# Interface edits in a minibinder against a Corynebacterium ASCH domain-containing protein

The target is an ASCH domain-containing protein from Corynebacterium.

Target sequence: MPNLSIGEYAFPGPLRDQLVAAIVAGEKTSTSSLVAEYVDSPLPKIGDREIVVDSNNQHVCITCVTNVSVVQFANVPLSHALAEGEGFRTVADWAAEHRDFWQSREFQESLPQPISITDHTEVVCVSFVVSHIF

Starting binder sequence: MFVEEFKLSYVKRIEVEDGVIILEIENIVPHKFKRSLYWIRRFARENGYELSSILSESKDSRGLVRARLRIVPSQ

Predicted starting complex, target first:
Amino acid sequence: MPNLSIGEYAFPGPLRDQLVAAIVAGEKTSTSSLVAEYVDSPLPKIGDREIVVDSNNQHVCITCVTNVSVVQFANVPLSHALAEGEGFRTVADWAAEHRDFWQSREFQESLPQPISITDHTEVVCVSFVVSHIF
Amino acid sequence: MFVEEFKLSYVKRIEVEDGVIILEIENIVPHKFKRSLYWIRRFARENGYELSSILSESKDSRGLVRARLRIVPSQ
């Protein structure tokens, strides 16, 4: 495969194994990020592909982006939250988990400048499908 | 050993000297590099370590990140 980027979900270990299994099973078909994470990078676009790796760096599958939407934090749709494949059953549960994640010390320290997570914070909602299984 | 879990696809080299871990990173897009710092910090802290500094960070001609990270035991 020429020059596909590597999709590394979480750190190697139980969480990565869970997320990668959910992707392969078709349970996880979306992921979330903040517009603020893309200060010096283009947003994802439809057709972007990644090679997903497991906790042993083995190639598992290729994903292909099918949709990219930028929505305010308060407006993330239920369908996106369900498609995260992490067991969220409501937007409120999705929002609580993501607020905790994005406001964490480790996340904030990894940004060029601190951000506040408000109802108006811009969220990048990416949908994808598995296009190949190795 | 905890160090083995830093063998990520974008980690070219891991050096361990006197309890200090140096990660040499390359070929990762900037937003993924930022996200990887979150995971590296979290994992290090969970194991009694700290990402103490980003020794270097630059982009190659393709816009991909090269970096060196210094990880030390927590105080």

All structures here are computed, and every effect on binding is a prediction that has not been tested by experiment.

## Binder helix 2 and its flanking contacts

The variant p.His31Arg/p.Tyr38Phe alters binder helix 2, where His31 touches target Tyr38 and Ser41, and the binder's own Tyr38 lies against target Phe101, Glu106 and Phe107. The pair is predicted to destabilize the complex, so the starting design remains the incumbent. Arg31 contacts target Glu37 and Tyr38, and Phe38 keeps the ring's packing, but backbone hydrogen bonds to target Ser41 and Ser110 disappear. Either edit could be responsible.

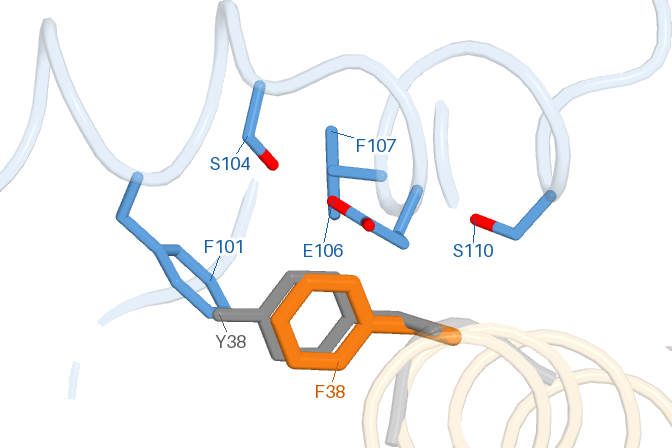
The p.Tyr38Phe site, with the old side chain in gray, the new one in orange, and target residues including Phe101, Glu106 and Phe107 in blue. The close-ups each come from a single predicted structure, whose polar contacts are dashed; only those that persist from model to model count as bonds in the text.

In p.Phe2Trp/p.Val29Glu, the edits fall in helix 1 and the loop before helix 2, at positions without steady target contacts. This variant is predicted to bind more tightly and becomes the incumbent. Trp2 finds no lasting partner, whereas Glu29 hydrogen-bonds to target Ser5. That bond is a plausible cause, although neither edit is tested alone.

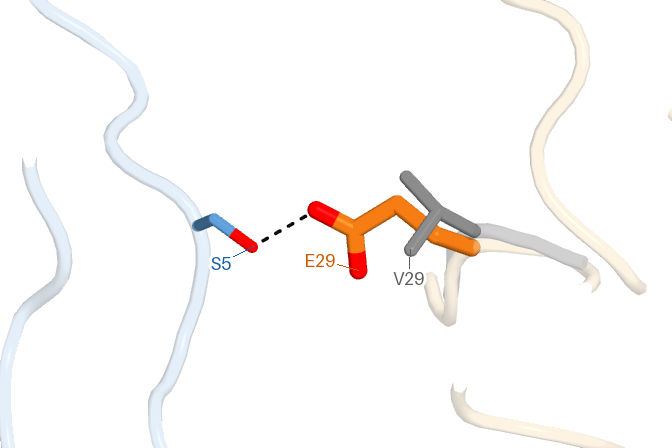
The p.Val29Glu edit beside target Ser5.

Binder Glu5, in helix 1, rests on target Phe11, while Arg42, in helix 2, only grazes target Glu106. Replacing them through p.Glu5Ala/p.Arg42His leaves the score about level, and the incumbent stays. Both new residues keep those contacts, suggesting that neither charge is essential. Elsewhere, binder Ser9 gains contact with target Ile6, and binder Lys34 loses its salt bridge to target Asp40.

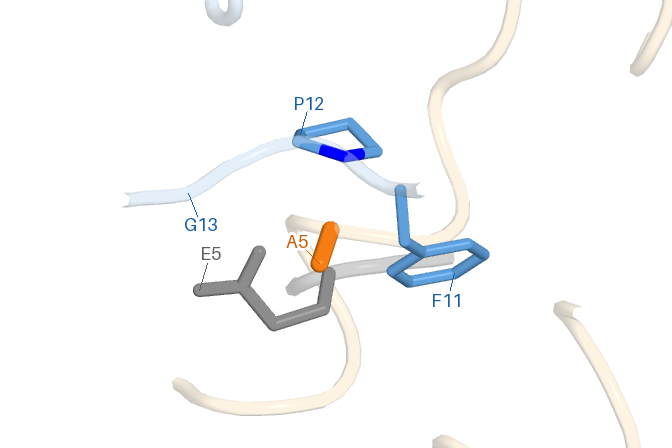
The p.Glu5Ala edit with target Phe11, Pro12 and Gly13.

The edit p.Glu29Asp shortens the loop side chain that hydrogen-bonds to target Ser5. It is inferior by the score and is dropped. Asp29 still makes the bond, while the bridge from binder Lys34 to target Asp40 is lost. The preceding variant tolerates that same loss, so the contacts do not readily explain the result.

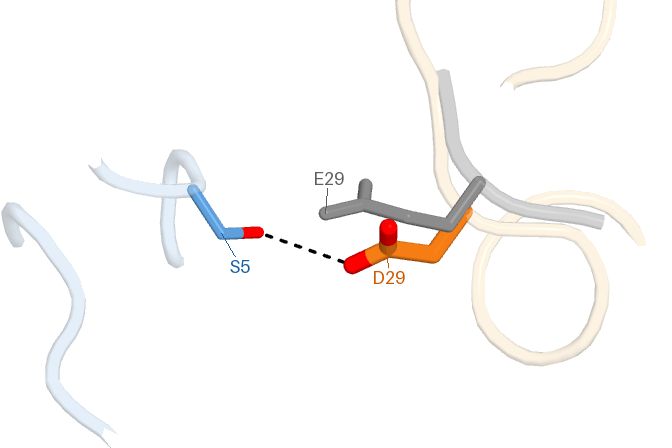
The p.Glu29Asp edit next to target Ser5.

## The target-facing side of helix 2

Binder Arg41 lies along target Glu106 and Glu109, forming a salt bridge with the latter and a hydrogen bond with target Ser110. With p.Arg41Tyr, the design is predicted to bind more weakly, and arginine is retained. Tyr41 preserves the packing but neither polar interaction. Target Ser110 also trades its hydrogen bond with binder Tyr38 for one with binder Lys34, suggesting that the bulky ring fits awkwardly and disturbs its neighbors.

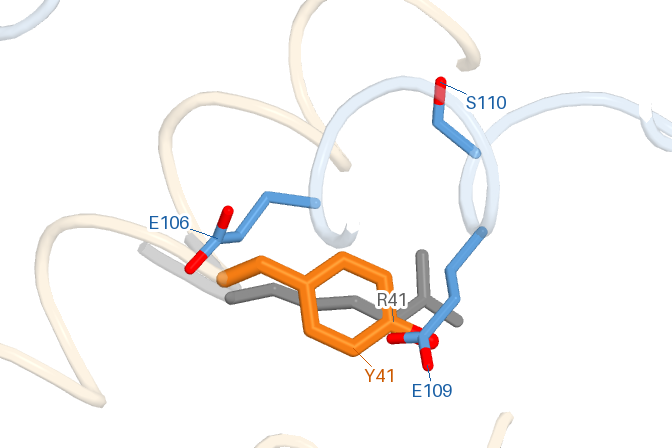
The p.Arg41Tyr edit with target Glu106, Glu109 and Ser110.

The edit p.Tyr38Glu substitutes a carboxylate for the binder ring that meets target Phe101, Glu106 and Phe107. It is predicted to destabilize the complex severely and is discarded. No reliable bound arrangement emerges. Glutamate probably sacrifices aromatic packing while bringing negative charge close to target Glu106.

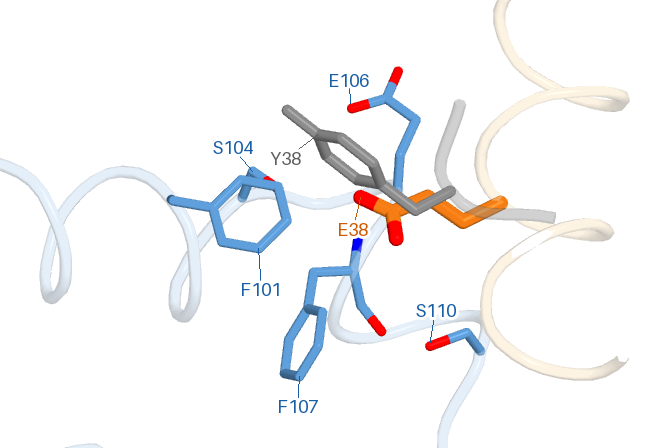
The p.Tyr38Glu site with target Phe101, Glu106, Phe107 and Ser110.

In p.Arg35Ile, a branched hydrocarbon replaces the arginine that pairs with target Glu37 and leans on target Phe101. The variant is far inferior by the score, leaving the incumbent in place. Ile35 hardly reaches target Glu37 and no longer packs against the aromatic ring. The site appears to reward arginine's combination of length and positive charge.

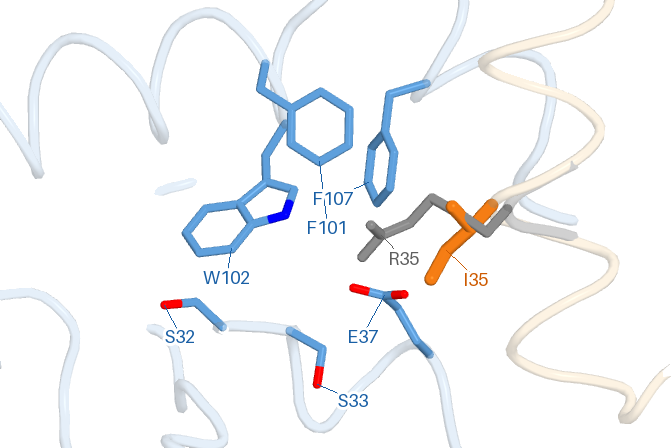
The p.Arg35Ile edit among target Glu37, Phe101, Trp102 and Phe107.

Binder Lys32 hydrogen-bonds to the backbone of target Ile6 and forms a salt bridge with target Glu50. The variant p.Lys32Ala/p.Tyr38Leu changes both this lysine and the ring facing target Phe101 and Phe107. It is predicted to bind much more weakly and is not kept. Its placement is too uncertain to assign contacts. Alanine cannot supply lysine's polar interactions, and leucine lacks a flat aromatic face, but their shares of the loss cannot be separated.

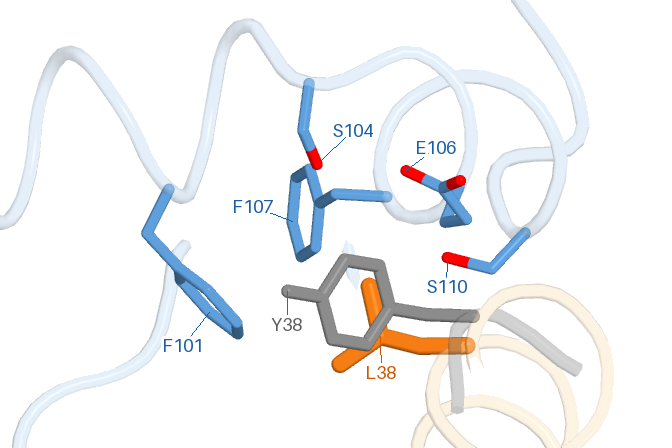
The p.Tyr38Leu site with target Phe101, Glu106 and Phe107.

The pair p.Leu8Pro/p.Tyr38Asp alters the same ring together with a loop leucine that touches target Phe11 and Pro12. A large destabilization of the complex is predicted, and the incumbent stands. Again, the binder cannot be placed with confidence. Aspartate may be unsuitable for the same reasons as glutamate, while proline could additionally distort the loop.

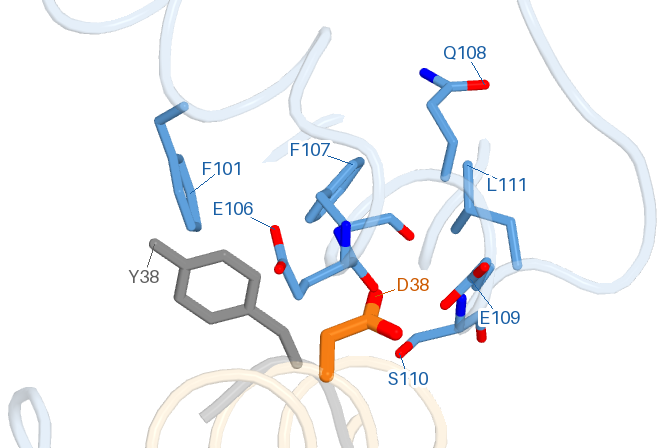
The p.Tyr38Asp edit, with the variant laid onto the earlier design's pose, near target Phe101, Glu106, Phe107 and Ser110.

Binder Arg45 forms salt bridges with target Glu106 and Glu109 but also sits against the like-charged target Arg105. Removing its charge with p.Arg45Leu gives a design that is inferior by the score and is set aside. Leu45 retains only packing against target Glu106. Attraction to the acidic residues apparently outweighs repulsion from the neighboring arginine.

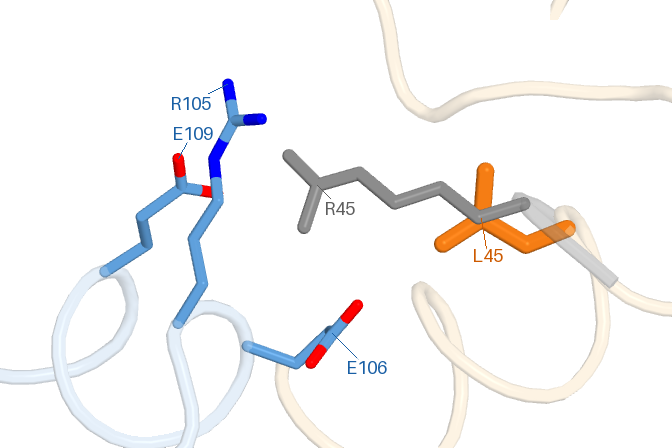
The p.Arg45Leu edit with target Arg105, Glu106 and Glu109.

## The target's Phe11 patch and the margins of binder helix 2

The variant p.Glu5Gln/p.Ile40Ala changes a helix 1 residue resting on target Phe11 and a helix 2 residue that merely brushes it. Predicted binding is essentially unchanged, and neither edit is adopted. Gln5 maintains the packing, while Ala40 has no steady contact. As with alanine, binder position 5 seems able to do without its charge.

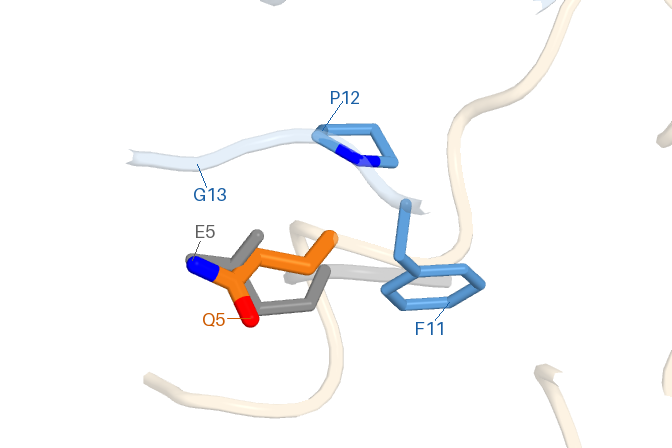
The p.Glu5Gln edit near target Phe11, Pro12 and Gly13.

In helix 2, binder Lys34 pairs with target Asp40 and touches target Pro112. The charge-preserving edit p.Lys34Arg is predicted to stabilize the complex and is carried forward. Arg34 itself only skims target Ser110 in this model. However, binder Pro30 and Lys59 gain packing against target Asp40, and binder Arg41 hydrogen-bonds to the backbone of target Glu109, so the benefit may be indirect.

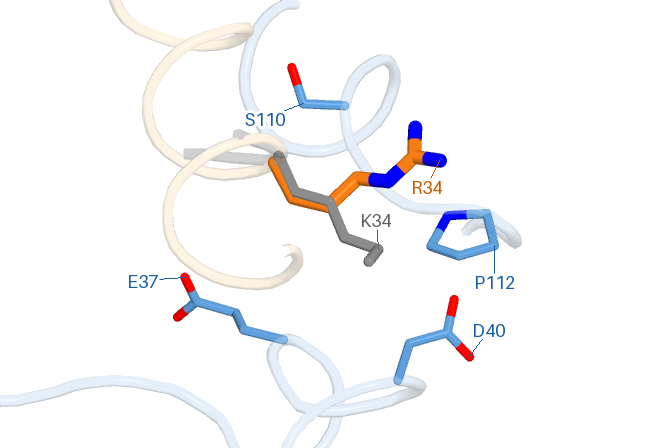
The p.Lys34Arg edit with target Glu37, Asp40, Ser110 and Pro112.

The edit p.Ser36Leu enlarges a helix 2 residue that has no persistent target contact. The result is superior by the score and becomes the incumbent. Leu36 has no steady partner either, but binder Ser9 and Tyr10 now pack against target Ile6, with Tyr10 also hydrogen-bonding to its backbone. Some other contacts lapse, including that of binder Tyr10 with target Glu8. Leucine favors helices more than serine does and may help position the loop through the binder's internal packing.

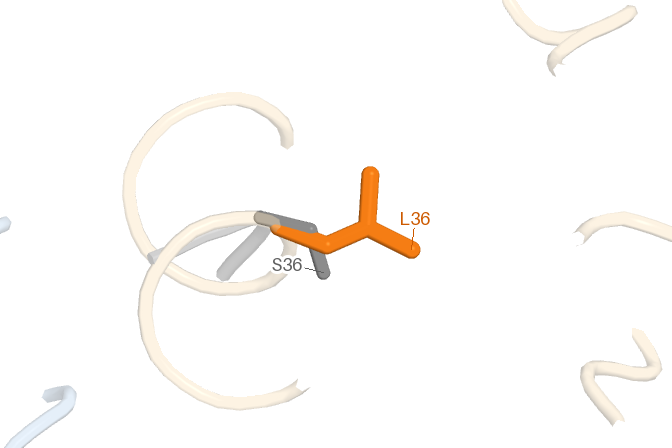
The p.Ser36Leu edit, with no target residue close enough to be drawn.

With p.Phe6Tyr, a hydroxyl is added to a helix 1 ring that lies on target Phe11. The score hardly moves, so phenylalanine stays. Tyr6 touches both Phe11 and Pro12 of the target, and a hydrogen bond to target Asn57 passes from binder Lys7 to Ser9. Either aromatic ring seems adequate here.

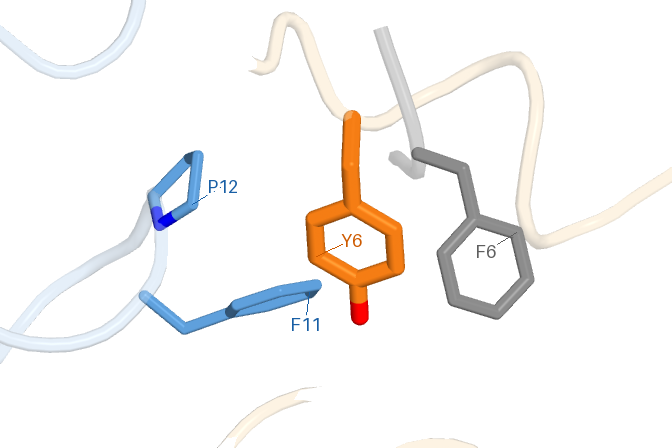
The p.Phe6Tyr edit beside target Phe11 and Pro12.

The edit p.Arg41His replaces the helix 2 arginine that engages target Glu106, Glu109 and Ser110. The variant is predicted to bind about as tightly as the incumbent, which is retained. Like tyrosine, His41 keeps the packing and loses the salt bridge and hydrogen bond, so those losses alone cannot explain tyrosine's result. The smaller ring may fit better, or new packing by binder Leu37, Arg42 and Lys59 may compensate. The two edits are also made on different incumbents.

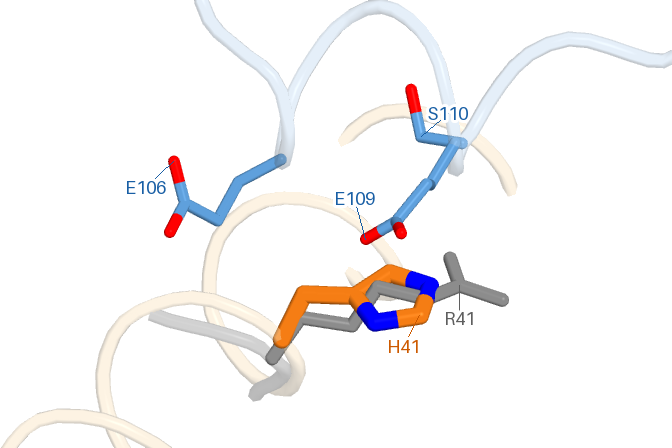
The p.Arg41His edit with target Glu106, Glu109 and Ser110.

In p.Leu8Gly/p.Phe43His, the edits affect the loop leucine touching target Phe11 and Pro12 and a helix 2 ring that also meets target Phe11. Together they are predicted to stabilize the complex, and both are kept. His43 preserves the ring contact, while Gly8 only lightly touches target Glu8 and Asn57. Binder Ser9 takes over from Lys7 in hydrogen-bonding to target Asn57, giving up a side-chain bond to target Glu8, against which binder Tyr10 packs again. Glycine's flexibility may let the loop settle differently, although neither edit can be credited alone.

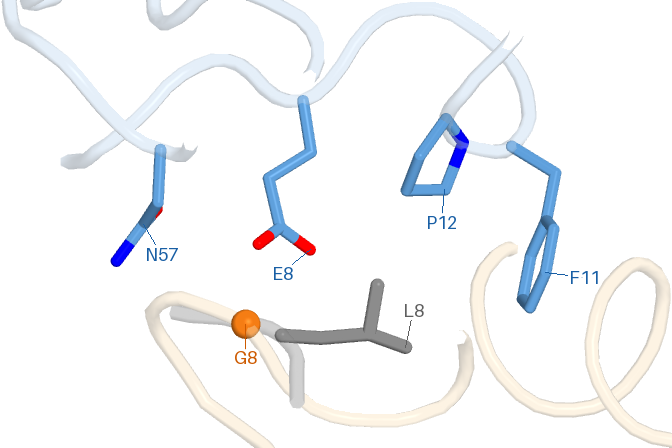
The p.Leu8Gly edit with target Glu8, Phe11, Pro12 and Asn57.

## The assembled interface

The best design overall carries p.Phe2Trp/p.Leu8Gly/p.Val29Glu/p.Lys34Arg/p.Ser36Leu/p.Phe43His. It is far superior to the starting design by the score, and its interface is modeled with confidence.

Final binder sequence: MWVEEFKGSYVKRIEVEDGVIILEIENIEPHKFRRLLYWIRRHARENGYELSSILSESKDSRGLVRARLRIVPSQ

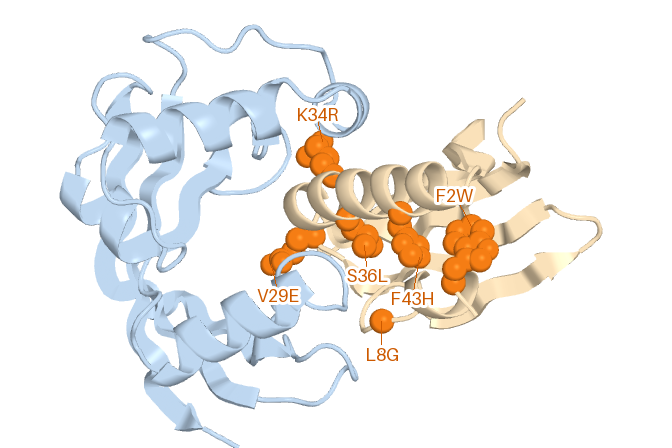
The whole final complex, with the target in pale blue, the binder in pale orange, and side chains that differ from the start as orange spheres.

The predictions favor a binder helix that combines an aromatic anchor with long, positively charged side chains. Binder Tyr38 covers target Phe101 and Phe107, binder Arg35 pairs with target Glu37, and binder Arg45 bridges target Glu106 and Glu109. Arginine is preferred to lysine at position 34, where in the final model it reaches target Asp40, Pro112 and the backbone of Glu37. Binder Lys32 pairs with target Glu50, though its contribution is never isolated, and position 41 accepts arginine or histidine.

Around this core, the models prefer glutamate to aspartate at binder position 29, opposite target Ser5, and leucine to serine at position 36, away from direct contact. The target's Phe11 patch is more permissive, accepting either tested ring at binder position 6 and, within paired edits, neutral residues at position 5. Binder Gly8 and His43 are favored together, with the loop residues Ser9 and Tyr10 engaging target Ile6, Glu8 and Asn57.

The predictions argue most strongly against giving up the ring at binder position 38, particularly for an acid, and against isoleucine in place of Arg35. Leucine at position 45 and tyrosine at position 41 carry smaller but clear predicted penalties.